# Tuning a nanobody against a muconolactone isomerase domain

The target is a muconolactone isomerase domain-containing protein from Actinomycetota. The site spans a helical surface and the neighbouring strands, and the binder is a 125-residue nanobody.

Target sequence: MNSYMVVATFKDGVTQEEIRELIPAEQAQAKVLEEKGLLGVIKVAMPRRTVFIEAFAQDETDLASTIASLPLAKLWDLEFFATTPPAGTLPQ

Starting nanobody: QVQLQESGGGTVQPGGSLKLSCSAAPEIAYLIGYMGWFRQAPGQEREFVAGISIESGTTYYADSVKGRFTISRDNAMNAVYLQMNSVKAEDTAVYYCAAFSFYSRSFSPDEVQYWGQGTQVTVSS

Numbering is sequential along each chain, not an antibody scheme. Every structure and binding outcome here is predicted, and none is measured. Each round mutates the best design so far, called the reference, and is compared with it.

## The CDR1 and CDR3 contacts

Round 1. Is Y30Q + Y103M favourable or unfavourable for binding?

Result: Unfavourable, the prediction says. In CDR3, Tyr103 hydrogen-bonds to target Glu26 and packs against Ala30, Ile42, Val44 and Val51; methionine keeps only Ile42 and Val44. In CDR1, Gln30 trades packing on target Arg20 for a hydrogen bond to Arg49, and the pose shifts. Losing the ring and hydroxyl at 103 may matter, but neither mutation is isolated.

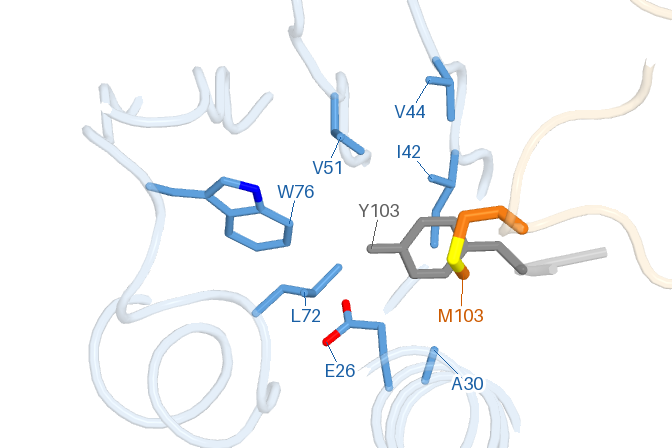
Y103M near target Glu26, Ile42 and Val44, with the old side chain gray, the new one orange and target residues blue. Dashes in these pictures mark polar contacts in a single prediction; some don't hold up in repeat predictions, and the text doesn't count them.

Round 2. Does L31P strengthen or weaken the complex?

Result: It is predicted to weaken it. Proline keeps Leu31's contact with target Met46 and adds Val44, while binder Gln113 loses its packing on Val44. Proline's rigid backbone may suit CDR1 poorly.

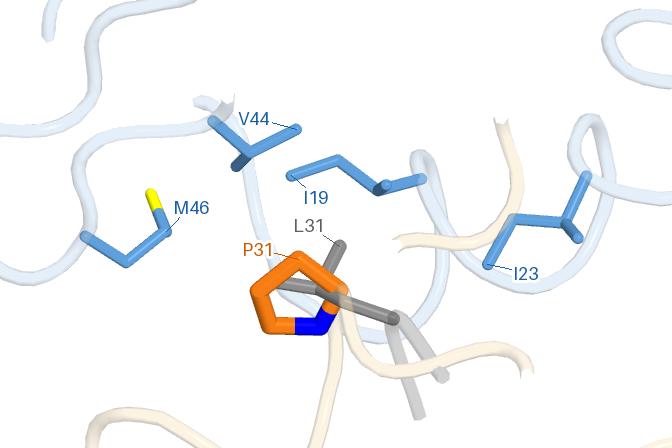
L31P beside target Val44 and Met46.

Round 3. Does Y30H + L31V + R105Y improve complementarity?

Result: No, modelled binding worsens sharply. His30 loses target Arg20, while Val31 keeps Met46 and adds Val44. In CDR3, Tyr105 gives up arginine's salt bridge with target Glu34 for contacts with Lys31. The lost charge pair is a plausible cause, though three mutations share the outcome.

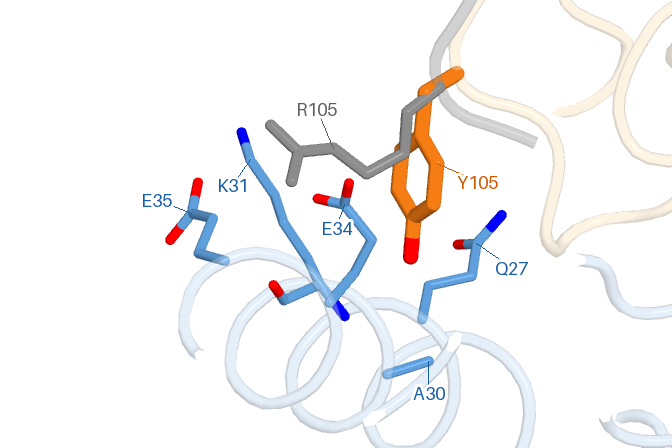
R105Y near target Lys31 and Glu34.

Round 4. True or false: Y103N strengthens binding.

Result: False; predicted binding gets much weaker. The variant cannot be placed on the target with confidence. Asparagine is small and polar, so it probably cannot replace tyrosine across this largely hydrophobic pocket.

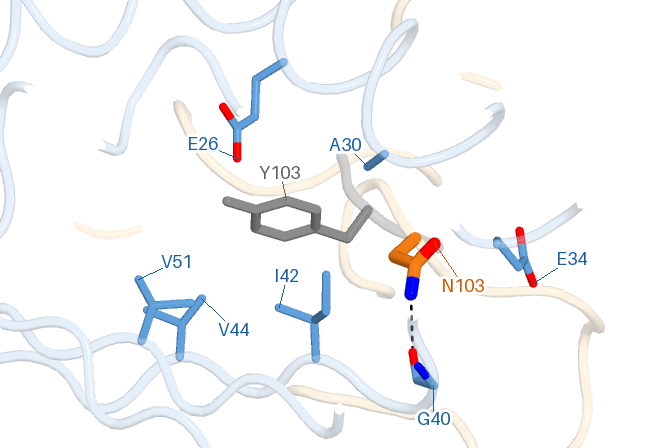
Y103N with target Glu26, Ile42, Val44 and Val51.

Round 5. Is Y30D + Y34L favourable or unfavourable?

Result: Neither; it looks neutral in the model. Asp30 loses packing on target Ile19 and Arg20 but gains a hydrogen bond to Gln16 and a salt bridge with Arg49. Leu34 drops tyrosine's faint contact with target Gln27. The pose shifts, with CDR1 gains apparently balancing CDR3 losses. The starting design remains the reference.

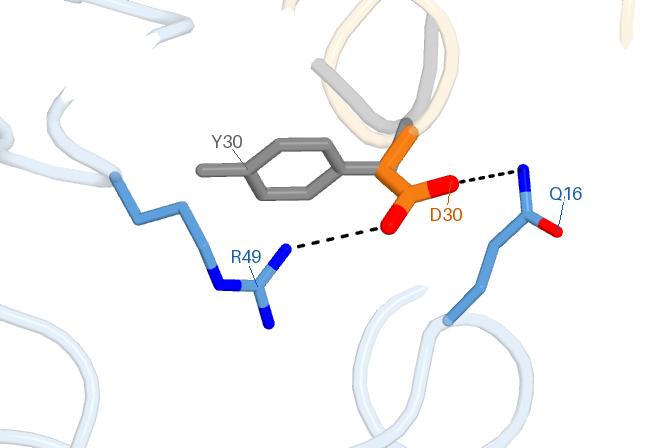
Y30D near target Gln16 and Arg49, with the old binder laid onto the new pose.

## CDR2 and the helix around target Ile23

Round 6. Does E55A + S56T strengthen or weaken the complex?

Result: It strengthens the predicted complex, and both mutations carry forward. Neither old CDR2 residue makes steady contact. Now Ala55 packs against target Arg20 and Ile23, and Thr56 grazes Pro24. The pose shifts: some CDR3 contacts go, but binder Ile28 reaches target Met46 and Pro47, and Ala29's backbone bonds to Gln16. A small, uncharged side chain may let CDR2 settle closer.

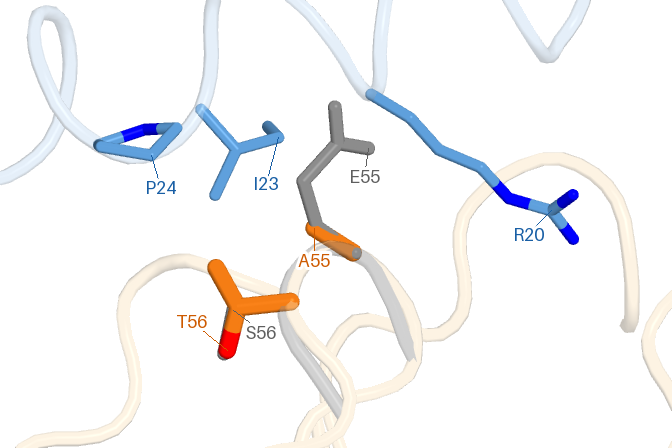
E55A + S56T near target Arg20, Ile23 and Pro24, with the old binder laid onto the new pose.

Round 7. Does Y30D + A55W improve complementarity?

Result: No, computed binding is far worse. In the new reference, Tyr30 bonds to the backbone of target Val14 and packs on Thr15, Gln16, Ile19 and Arg49. Aspartate retains just Gln16 and an Arg49 salt bridge. Trp55 reaches the same residues as alanine. Lost tyrosine packing or tryptophan's bulk could be responsible.

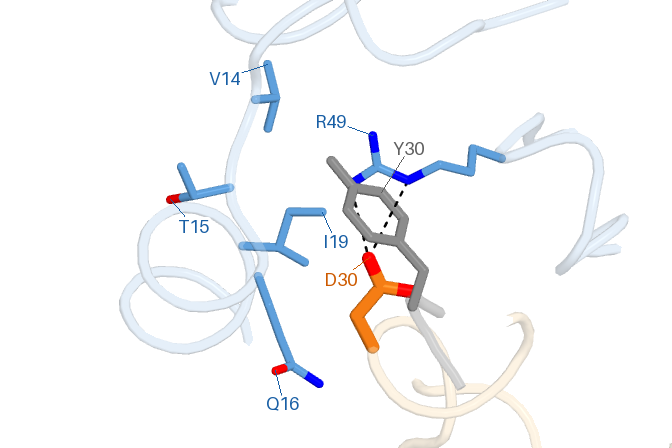
Y30D among target Val14, Gln16, Ile19 and Arg49.

Round 8. True or false: A55E + T56S + F100L strengthens binding.

Result: False; binding is expected to weaken. Restoring the original CDR2 loses the packing on target Ile23, and the pose shifts away from several CDR1 contacts. In CDR3, Leu100 loses only a marginal touch on target Met46, so the reversal seems the likelier cause.

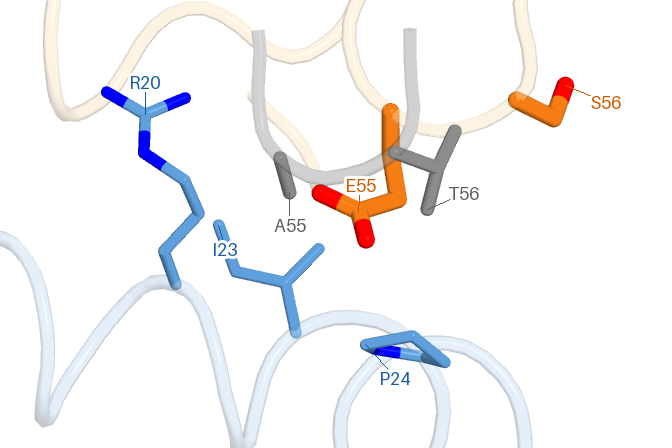
A55E + T56S facing target Arg20, Ile23 and Pro24.

## The hydrophobic surface around target Val44 and Met46

Round 9. Is I28T favourable or unfavourable?

Result: Unfavourable in the model. CDR1's Ile28 rests on target Met46 and Pro47, whereas threonine only brushes Met46. This nonpolar patch seems to prefer the larger, greasier side chain.

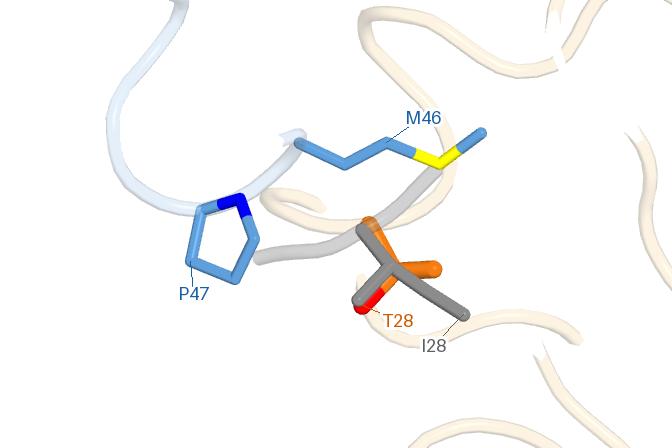
I28T beside target Met46 and Pro47.

Round 10. Does Y34I + Y103F strengthen or weaken the complex?

Result: It weakens the modelled complex greatly, leaving no reliable pose. In the reference, Tyr34 hydrogen-bonds to target Gln27 and Tyr103 to Glu26. Both hydroxyls disappear together, so their separate importance is unresolved.

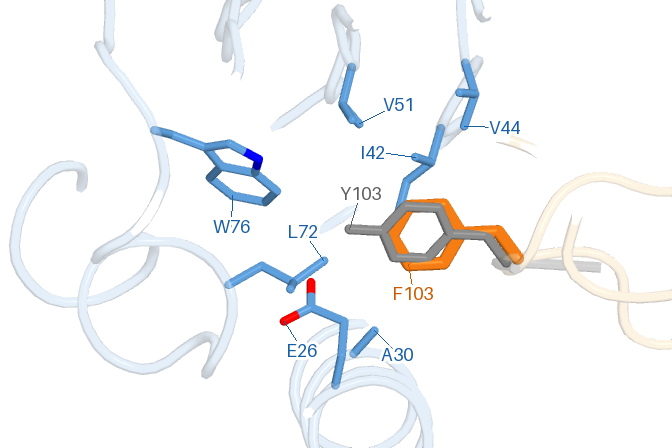
Y103F near target Glu26, Ile42 and Val44, with the variant laid onto the earlier pose.

Round 11. Does Y103V improve complementarity?

Result: No, predicted binding worsens. Valine still touches target Ile42 and Val44 but misses Glu26, Ala30 and Val51. Hydrophobic character alone apparently cannot replace tyrosine's reach and hydrogen bond.

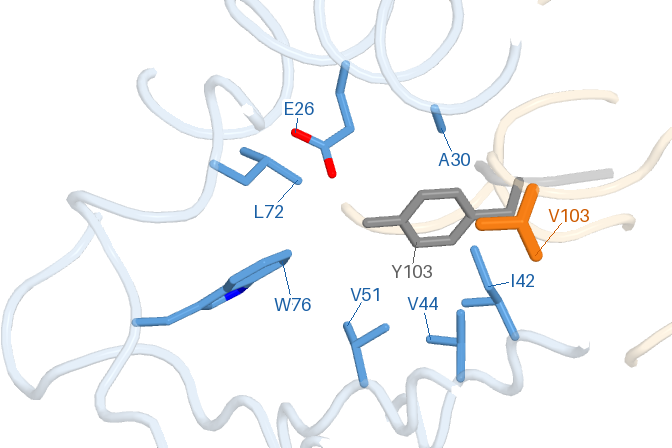
Y103V among target Glu26, Ala30, Ile42, Val44 and Val51.

Round 12. True or false: Y30M + S101A + Y103N strengthens binding.

Result: False; computed binding is essentially unchanged. Met30 keeps much of tyrosine's packing, and Ala101 touches target Val44 as serine does. Asn103 bonds to the backbone of target Ile42, while binder Phe102 spreads onto Glu26, Val44 and Val51. That may compensate for the missing ring, so Tyr103's importance evidently depends on context. The reference stays.

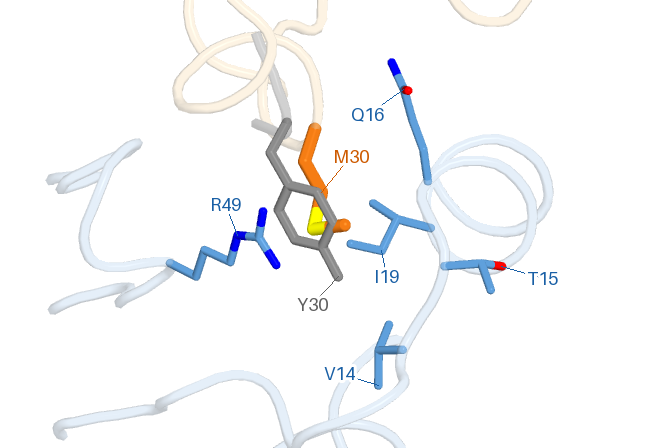
Y30M near target Gln16, Ile19 and Arg49.

Round 13. Is S101Y favourable or unfavourable?

Result: Unfavourable, by prediction. Tyrosine packs on target Val44 as serine does, but the pose shifts. CDR3 gains contacts while binder Ile28 and Ala29 lose theirs, suggesting that the bulk displaces CDR1.

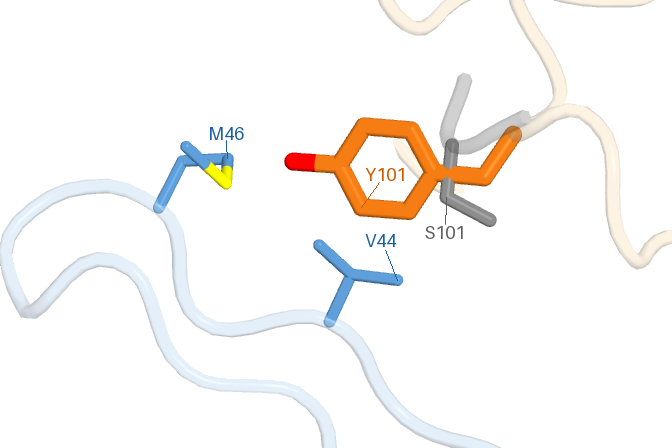
S101Y beside target Val44 and Met46.

Round 14. Does L31W + F100L + S101R strengthen or weaken the complex?

Result: It is predicted to weaken it severely, and no convincing pose emerges. In the reference, Leu31 nestles among target Phe10, Val44, Met46 and Arg49, with Ser101 also on Val44 and Phe100 skimming Met46. Tryptophan and arginine may overcrowd this region, though neither is tested alone.

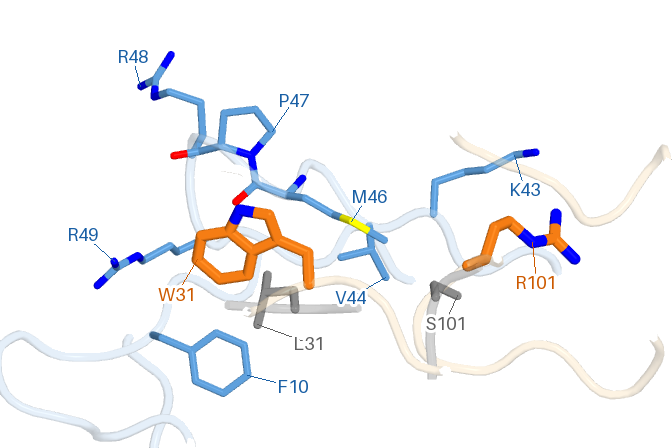
L31W + S101R near target Phe10, Val44, Met46 and Arg49, with the variant laid onto the earlier pose.

## The polar edges at target Arg20 and Glu34

Round 15. Does I54M improve complementarity?

Result: Yes, modelled binding improves, and Met54 joins the reference. Both side chains only graze target Arg20, so this CDR2 position's own contacts do not explain the gain. The effect may be indirect, since framework Asn78 now hydrogen-bonds to target Gln16 and Arg20.

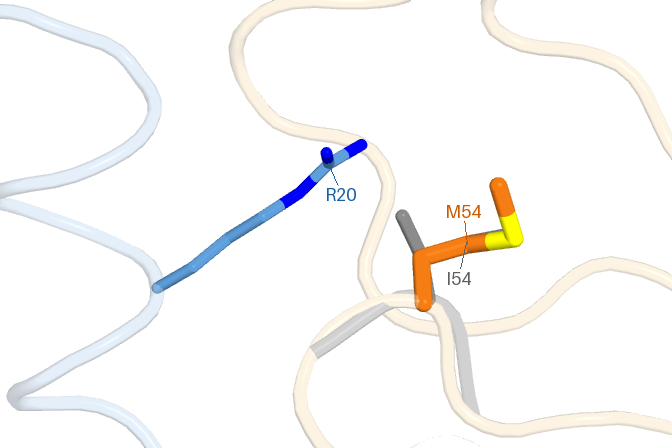
I54M beside target Arg20.

Round 16. True or false: F100L + S101N + R105K strengthens binding.

Result: True, predicted binding improves, and all three carry forward. Leu100 still skims target Met46, and Asn101 still packs on Val44. Lys105 preserves the salt bridge with target Glu34 but loses arginine's packing on Lys31. The contacts reveal no clear source for the gain.

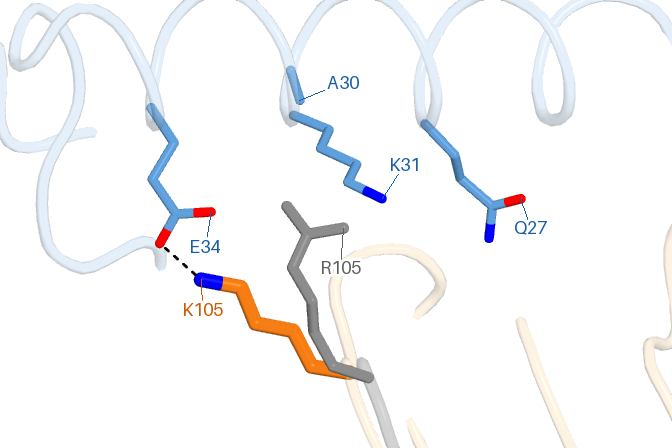
R105K near target Lys31 and Glu34.

Round 17. Is Y30K + K105L favourable or unfavourable?

Result: Strongly unfavourable in the model. The nanobody adopts a different pose. Lys30 leaves tyrosine's place by target Gln16 and Arg49 to pair with Glu34, while Leu105 moves to Gln16 and Met46. Relocating the positive charge may draw the wrong loop toward Glu34.

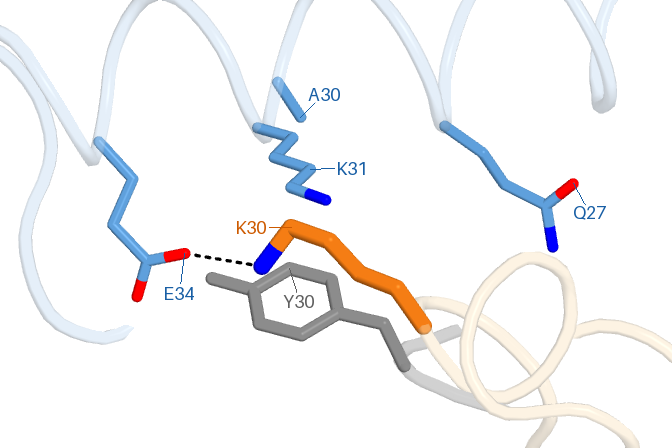
Y30K near target Gln27, Ala30, Lys31 and Glu34, with the old binder laid onto the new pose.

## What the target wants

The best design is the round 16 reference, carrying I54M + E55A + S56T + F100L + S101N + R105K. It has a confidently modelled interface and is predicted to bind far better than the start.

Final nanobody: QVQLQESGGGTVQPGGSLKLSCSAAPEIAYLIGYMGWFRQAPGQEREFVAGISMATGTTYYADSVKGRFTISRDNAMNAVYLQMNSVKAEDTAVYYCAALNFYSKSFSPDEVQYWGQGTQVTVSS

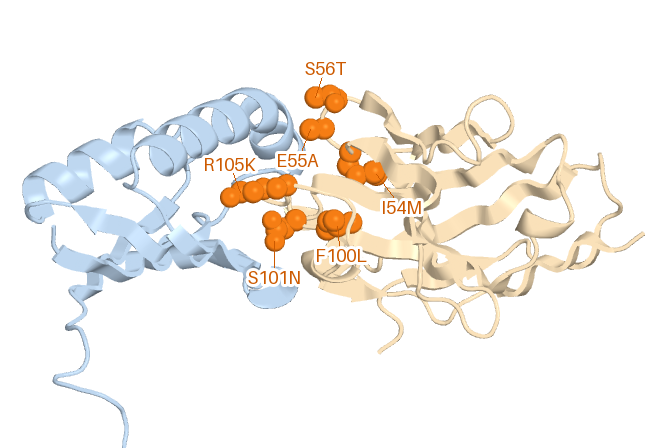
The final complex, with the target pale blue, the binder pale orange and side chains that differ from the start as orange spheres.

In CDR3, the predictions favour tyrosine at 103, filling the target's Ile42, Val44 and Val51 pocket while bonding to Glu26. Beside it, Phe102 covers target Ile23 and Leu72. They also favour a positive charge at 105 for target Glu34 and a modest side chain at 101.

In CDR1, they favour aliphatic Ile28 and Leu31 around target Met46, with Tyr30 against Gln16 and Arg49 and Tyr34 bonding to Gln27, although replacements at 30 and 34 are tolerated in some combinations. In CDR2, they favour a small, nonpolar residue at 55 against target Ile23, with threonine at 56 and methionine at 54.

The predictions argue against proline at 31, threonine at 28, bulk at 101 and shrinking Tyr103 without compensation. Tryptophan at 31 or 55 and loss of the charge at 105 also look risky, though the evidence comes only from combined mutations.